# An antibody interface with SepF

The starting design is an antibody Fv modelled against the cell division inhibitor SepF from Lentzea flaviverrucosa.

Target sequence: MRLDDTAKFQPTAYRDLRSLGETYRDGQPVLLDLTDTSDADAKRFVDVSAGLVFHARGSMDKVSSRVFILTPPLKNPKQRDLG

Starting design: VH: QVQLQQSDAELVKPGASVKISCKASGYTFTSHDIHWAKQKPEQGLEWIGYIDLADGETKYNEKFKGKATLTADKSSSTAYMQLNSLTSEDSAVYFCKRDLKSHWGQGTTLTVSS VL: DIQMTQSPASLSVSVGETVTITCRASENILQILAWYQQKQGKSPQLLVYAADDLADGVPSRFSGSGSGTQYSLKINSLQSEDFGSYYCQHLIKAPFTFGGGTRLEIK

The predicted pose of the binder on its target:
């Protein structure tokens, strides 16, 4: 899997969010497509994804009503050198 | 089957306003955005704006702020675009479309003629 | 605003040829790009979603590719029904601008 490509997720169950979280944590942008997801599950998946992005200090942007792009935080070279 | 049926062609005078409709069927209206685009004869496409039918949020291309107003009637599953203070530069075909995995309306031709 | 530069503006080709149309974005659009086909006198129709996902019912001779700022639509073994105009559009953030279009004509 190429890290410069956007990973495309169409979750149908809660367990699919684990793989999404791992992919996002590895620094890959995620396209979250909920257009075939029930209203209740879509809300849950959006809330989980928003929490993930908030914790990682990334961003979550709406592309359409049920489609979102999750962007990892911008790398800061000076911060990487502090470790 | 997803369909977006737009209102008929309009011939109007400069300075008038027009309201173009886009009736949606075949899907849950409130689960998708409706976007609008302008295409002048033998020219490319310009994005006008969208309306999010779930929460009513609108966004506009700066070029069309004050020119276009996007609204919707959820009870009739119909999105609307009102164009104000019409000039000949507004003569074009206008399309509605459903968000990313989108279907396009058939287009509405607007002719502004003195 | 993100600018989309589409090339070529027009192309005259024969049935059976392979064509490639390109779009360049002024900044990274993370593969959030659609390709549309517009046949003369008709509304545009979705061909490719998210840079490389073919829409339902689109023939496999169409393919999308690219990442970052560079994207392509390829049509293998062009058919008579493929002539018309093609547009890219990014959908990462408003305003969702289109490329200038490519008119594909019969030689």

Residues are numbered sequentially along each chain, not by an antibody scheme. The heavy chain sits against target Asp33, Thr35 and the stretch from Lys62 to Val67. The light chain meets target Asp5, Thr6 and Lys8 and rests on target Leu31 and Ile69. All structures and binding effects here come from computation, not measurement. Each design is compared with the parent, the best design so far.

## The CDR2 loops

Heavy Leu53 has no steady target contact, while light Asp52 forms a salt bridge with target Lys8. Would I regret ordering heavy p.Leu53Ala with light p.Asp52Asn?

No, predicted binding improves, and this becomes the parent. Heavy Ala53 also lacks steady contact, and light Asn52 hydrogen-bonds to target Lys8. The heavy chain gains backbone hydrogen bonds to target Arg66 and packing on Ser64, but loses a salt bridge to Lys62. This comparison alone cannot apportion the credit.

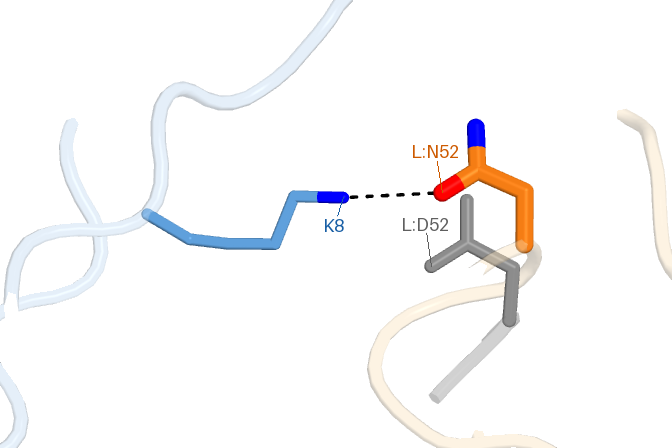
Light p.Asp52Asn beside target Lys8, with the old side chain gray, the new one orange and target residues blue. Only one of the repeated predictions is pictured each time, with dashes for its possible hydrogen bonds; some don't hold up in repeat predictions, and the text doesn't count them.

Light Asn52 now hydrogen-bonds to target Lys8. How would you characterise the reversal, light p.Asn52Asp?

Unfavourable: predicted binding suffers, so asparagine stays. Aspartate restores the salt bridge but lies near the like charge of target Asp5, and light Leu30 loses its packing on target Pro29. A neutral amide probably suits this spot because it engages the lysine without repelling the acid.

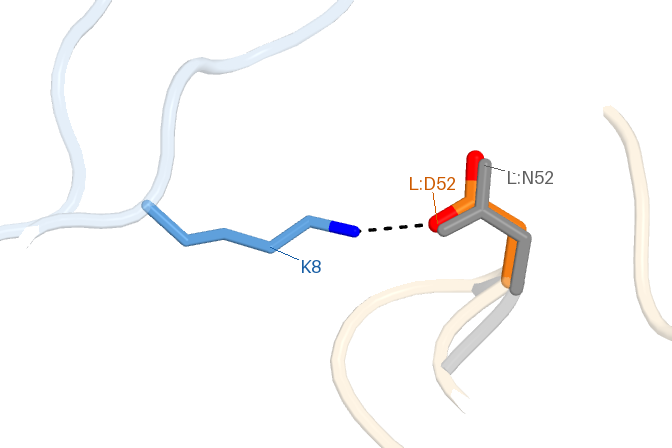
Light p.Asn52Asp beside target Lys8.

Heavy Tyr50 packs against target Ser64. Should I worry about heavy p.Tyr50Asn?

No, it is expected to enhance binding and is carried forward. Asn50 makes no steady contact, but the pose shifts. Heavy Asp33 and Asp99 gain contacts with target Ser64, and heavy Asp52 trades a salt bridge with target Arg66 for one with Lys62. Although some contacts with target Thr35 and Arg66 disappear, removing the ring may let its neighbours settle more favourably.

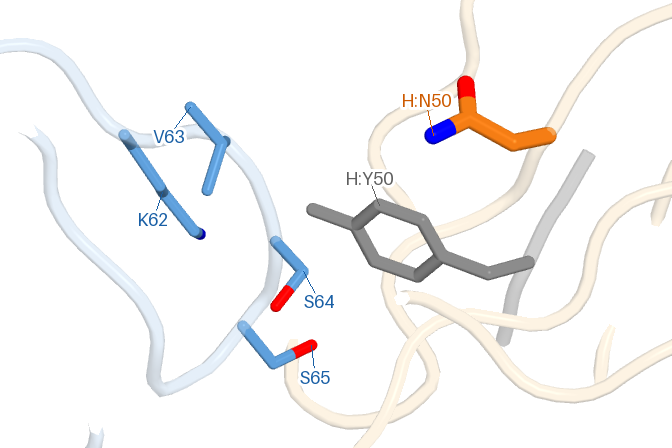
Heavy p.Tyr50Asn with target Lys62, Val63, Ser64 and Ser65.

## The light-chain face

Light Leu30 packs on target Pro29 and Ile69, and its backbone hydrogen-bonds to Thr6. Light Asn52 and Asp53 engage target Lys8 by hydrogen bond and salt bridge respectively. Does a design with light p.Leu30Glu, p.Asn52His and p.Asp53Glu hold on more tightly?

Seemingly not; its predicted grip is far weaker, and the parent stands. No reliable pose emerges. Putting a charge against a hydrophobic patch is a plausible cause, but the three replacements cannot be separated.

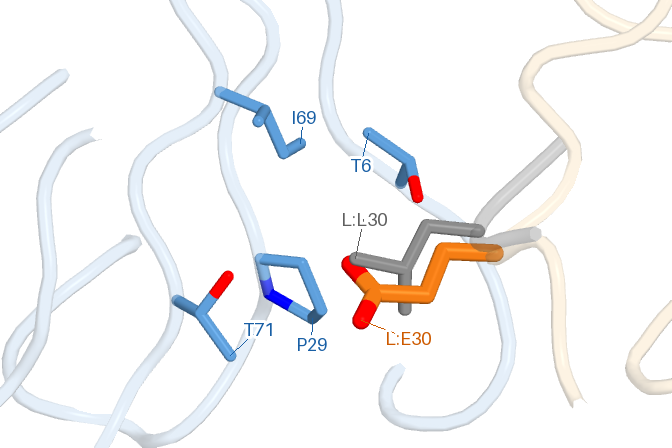
Light p.Leu30Glu laid onto the parent's pose, with target Thr6, Pro29, Ile69 and Thr71.

Light Asp53 still has its salt bridge to target Lys8. What does light p.Asp53Ser alone do to predicted affinity?

It holds about steady, and the parent is kept. Serine only grazes the lysine, while heavy Lys101 gains a hydrogen bond to target Gln10. The salt bridge appears dispensable, perhaps because water competes for it or the new bond compensates.

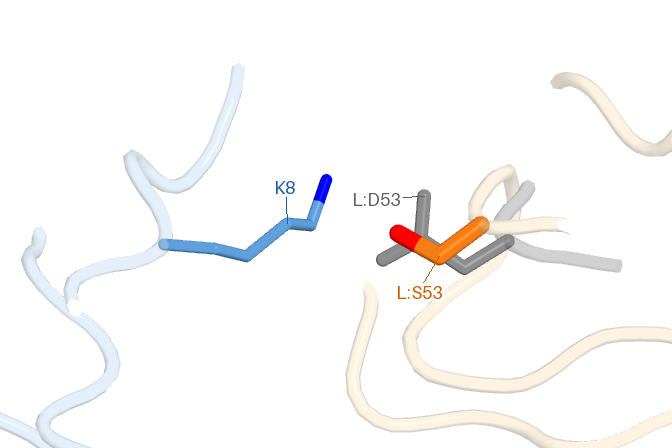
Light p.Asp53Ser beside target Lys8.

## The CDR1 loops and their neighbours

Heavy Ser31 only brushes target Thr35, Ser65 and Arg66, and heavy His32 packs on Thr35. Heavy Asp52 pairs with target Lys62 and both packs on and hydrogen-bonds to Ser65. Would I regret ordering heavy p.Ser31Asn, p.His32Tyr and p.Asp52Gly together?

No, modelled binding improves, and all three enter the parent. Asn31 packs on target Thr35 and Arg66, hydrogen-bonding to the former's backbone and to the latter. Tyr32 keeps the Thr35 packing and adds hydrogen bonds to target Thr35 and Asp36. Gly52 hardly reaches target Ser65, and heavy Lys101 gains a bond to target Gln10. The richer polar network may outweigh the lost salt bridge, though no single replacement can claim the gain.

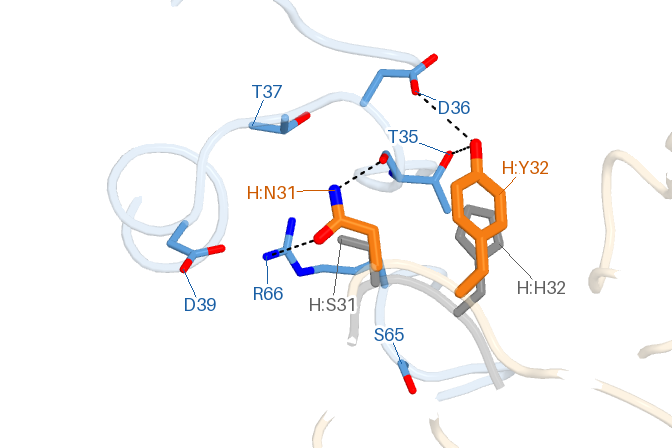
Heavy p.Ser31Asn and p.His32Tyr with target Thr35, Asp36, Ser65 and Arg66.

Heavy Asn31 links target Thr35 and Arg66. Light Gln31 lies against target Asp5 and hydrogen-bonds to it and to the Thr6 backbone. How would you characterise heavy p.Asn31Asp with light p.Gln31Phe?

Strongly unfavourable: predicted binding suffers greatly, and neither is kept. The model cannot place the antibody with confidence. Both replacements remove side-chain hydrogen-bond donors, so either or both could be responsible.

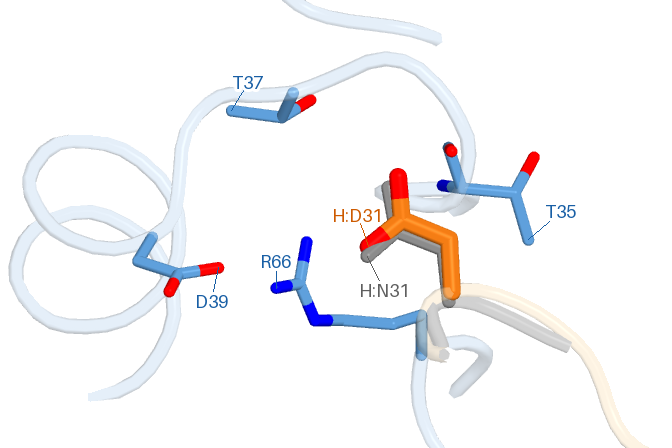
Heavy p.Asn31Asp laid onto the parent's pose, with target Thr35, Thr37, Asp39 and Arg66.

In this parent, light Leu30 rests on target Ile69 and bonds through its backbone to Thr6. Should I worry about light p.Leu30Met?

No, it seems to leave predicted binding alone, and leucine stays. Methionine keeps both contacts and also reaches target Pro29 and Thr71, while heavy Lys101 loses its bond to target Gln10. The patch apparently accepts either hydrophobic side chain, with no net reward for extra reach.

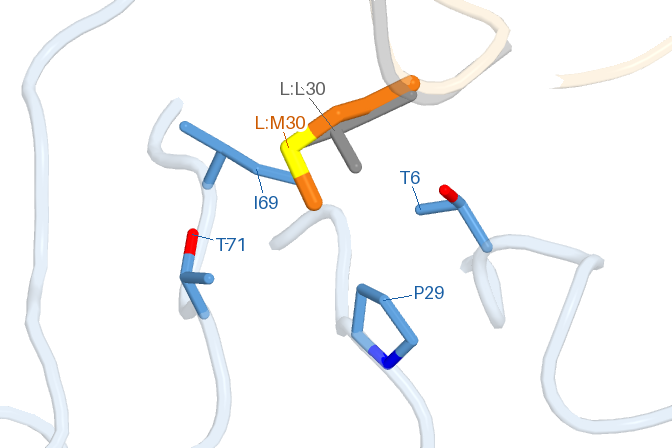
Light p.Leu30Met with target Thr6, Pro29, Ile69 and Thr71.

Heavy Gly52 makes only glancing contact with target Ser65. Does heavy p.Gly52Tyr give a tighter hold?

Seemingly not; the modelled grip loosens, so glycine remains. Tyrosine packs on target Ser65, but heavy Asn31 stops packing on target Thr35. The bulky ring may disturb the neighbouring loop more than its own contact is worth.

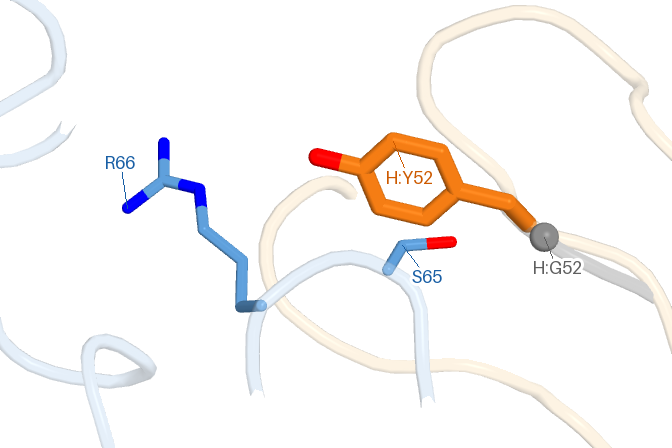
Heavy p.Gly52Tyr with target Ser65 and Arg66.

## Around target Ser64, Thr35 and Lys8

Heavy Asp99, in CDR3, hydrogen-bonds to target Ser64. How does predicted affinity change with heavy p.Asp99Leu?

It falls steeply, and the parent stands. Leucine scarcely meets the serine. Though similar in size to aspartate, it cannot accept a hydrogen bond from a hydroxyl, which probably contributes to the loss.

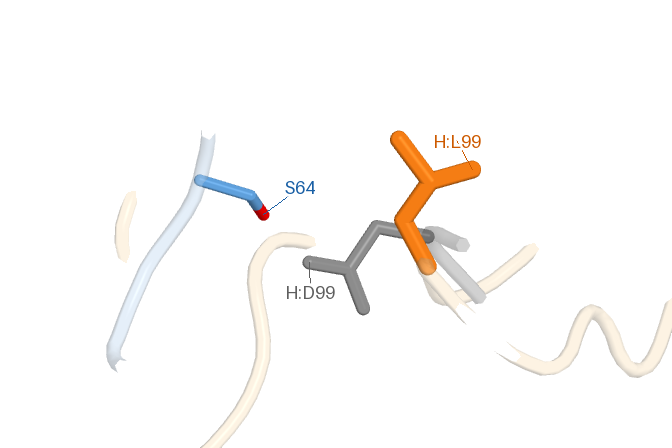
Heavy p.Asp99Leu beside target Ser64.

Heavy Asn31 packs on and hydrogen-bonds to both target Thr35 and Arg66. Would I regret ordering heavy p.Asn31Leu?

Probably; predicted binding gets worse, and asparagine is retained. Leucine keeps only the packing on target Arg66. The bonds from heavy Tyr32 to target Asp36 and from heavy Lys101 to target Gln10 also vanish. Bulk alone seems a poor substitute for the amide.

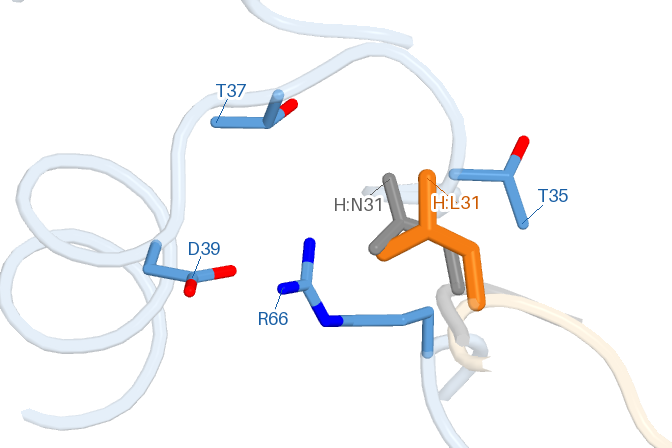
Heavy p.Asn31Leu with target Thr35, Thr37, Asp39 and Arg66.

Heavy Asp99 retains its hydrogen bond to target Ser64. How would you characterise heavy p.Asp99Arg?

Very unfavourable: computed binding drops sharply, and the replacement is discarded. There is no trustworthy pose to inspect. Arginine is longer and oppositely charged, so, like leucine, it presumably cannot fill the role of a short acceptor.

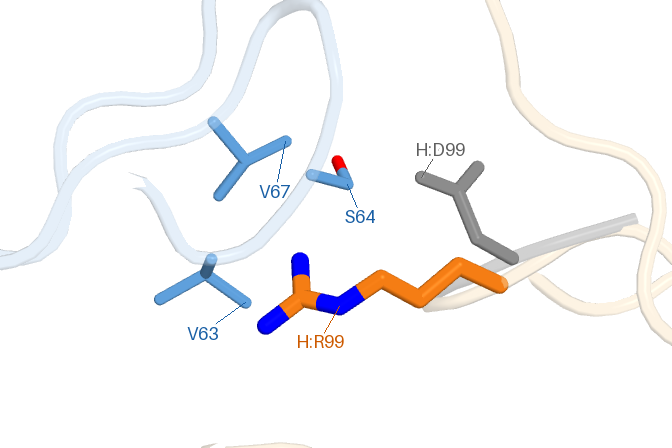
Heavy p.Asp99Arg laid onto the parent's pose, with target Val63, Ser64 and Val67.

Heavy Asp99 bonds to target Ser64, while light Leu30 contacts target Ile69 and Thr6. Should I worry about heavy p.Asp99Asn with light p.Leu30Asn?

Yes, binding is predicted to worsen greatly, and the parent stays. The pose becomes uncertain. Asparagine can still accept a hydrogen bond, so the charge at heavy 99 may matter, but losing the hydrophobic side chain at light 30 could equally explain the result.

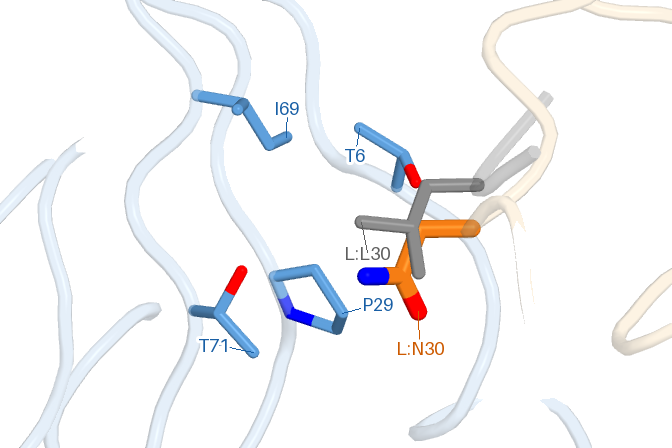
Light p.Leu30Asn with target Thr6, Pro29, Ile69 and Thr71.

Heavy Asn31 still spans target Thr35 and Arg66. Does heavy p.Asn31Gly make the antibody hold on more tightly?

Seemingly not; its predicted grip loosens, and asparagine stays. Glycine barely reaches either residue, although heavy Leu100 gains packing on target Asp33. Since leucine also falls short, the amide's hydrogen bonds are the likely advantage.

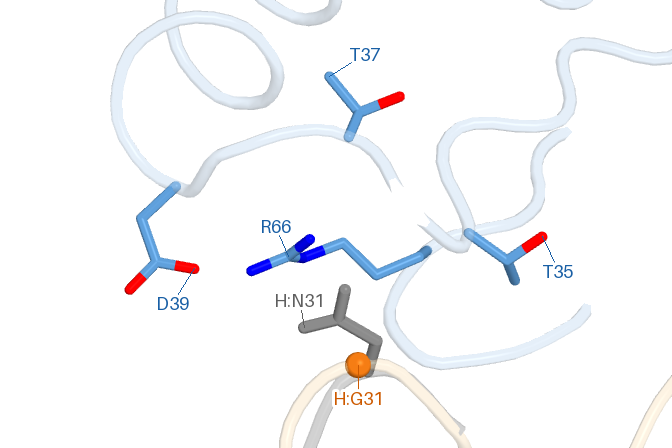
Heavy p.Asn31Gly with target Thr35, Thr37, Asp39 and Arg66.

Heavy Asp99 bonds to target Ser64, light Asp53 packs and pairs with target Lys8, and light Phe96 brushes target Val63. What happens to predicted affinity with heavy p.Asp99Ile, light p.Asp53Tyr and light p.Phe96Ile?

It falls a long way, and none is adopted. No dependable pose is found. Losing heavy Asp99 is a reasonable suspect given the earlier single replacements, but the light-chain changes may contribute.

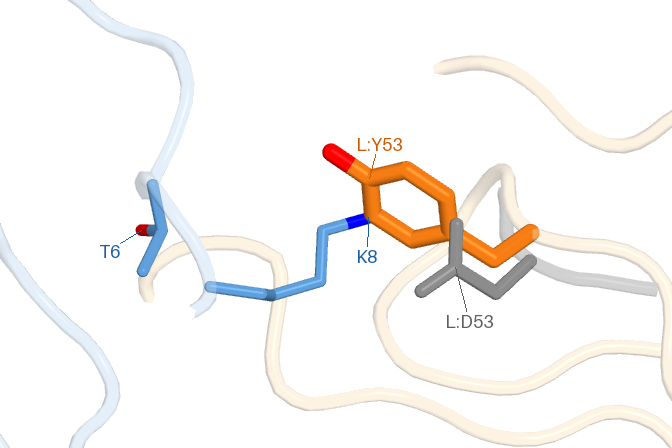
Light p.Asp53Tyr laid onto the parent's pose, with target Thr6 and Lys8.

Light Ala50 packs against target Lys8. Would I regret ordering light p.Ala50Gly?

Not really; predicted binding is essentially unchanged, and the parent is kept. Glycine exchanges the packing for a backbone hydrogen bond to the lysine, so the methyl group appears to be optional.

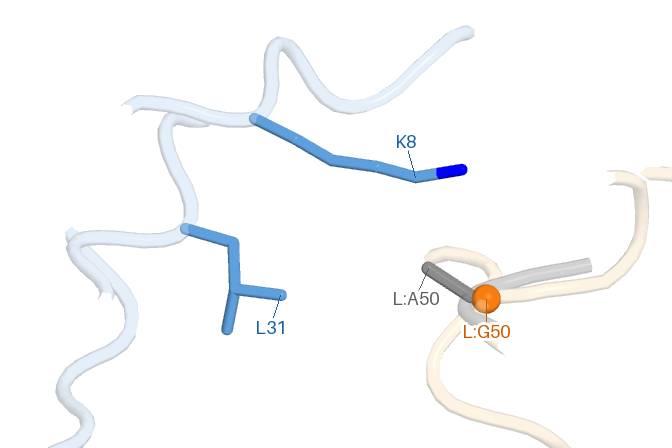
Light p.Ala50Gly with target Lys8 and Leu31.

## The whole interface

The best design carries heavy p.Ser31Asn, p.His32Tyr, p.Tyr50Asn, p.Asp52Gly and p.Leu53Ala, plus light p.Asp52Asn. It is predicted to bind far better than the starting design, with a confidently modelled interface.

Final sequence: VH: QVQLQQSDAELVKPGASVKISCKASGYTFTNYDIHWAKQKPEQGLEWIGNIGAADGETKYNEKFKGKATLTADKSSSTAYMQLNSLTSEDSAVYFCKRDLKSHWGQGTTLTVSS VL: DIQMTQSPASLSVSVGETVTITCRASENILQILAWYQQKQGKSPQLLVYAANDLADGVPSRFSGSGSGTQYSLKINSLQSEDFGSYYCQHLIKAPFTFGGGTRLEIK

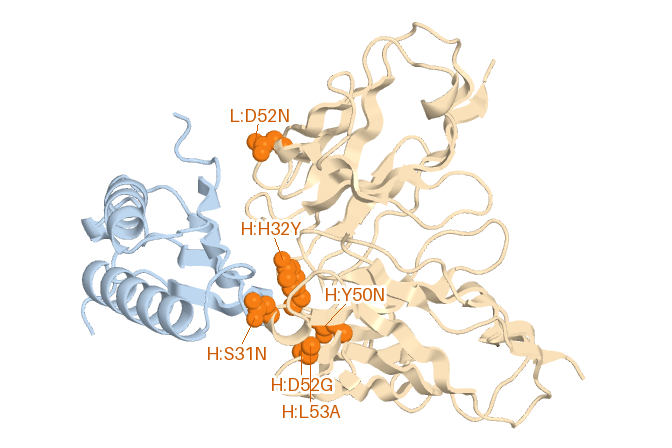
The final complex, with the target pale blue, the binder pale orange and side chains that differ from the start as orange spheres.

On the heavy chain, the predictions favour short polar side chains: Asp99 for target Ser64, and Asn31 for target Thr35 and Arg66. Tyr32 extends the network to target Asp36, though it is never tested alone. Heavy Asp33, Leu100 and Lys101 are never varied; they supply hydrogen bonds to target Ser65, packing on target Val63 and Val67, and a salt bridge to target Asp33, respectively.

On the light chain, the predictions favour leucine or methionine at 30, which lies beside Ile32 on target Ile69, and neutral Asn52 where target Lys8 neighbours Asp5. Light Gln31 supplies hydrogen bonds to target Asp5 and Thr6, while light 50 tolerates glycine and light 53 tolerates serine.

The changes to avoid, by these predictions, are replacing heavy Asp99, stripping the amide from heavy 31, placing tyrosine at heavy 50 or 52, and putting aspartate at light 52 for the sake of a salt bridge.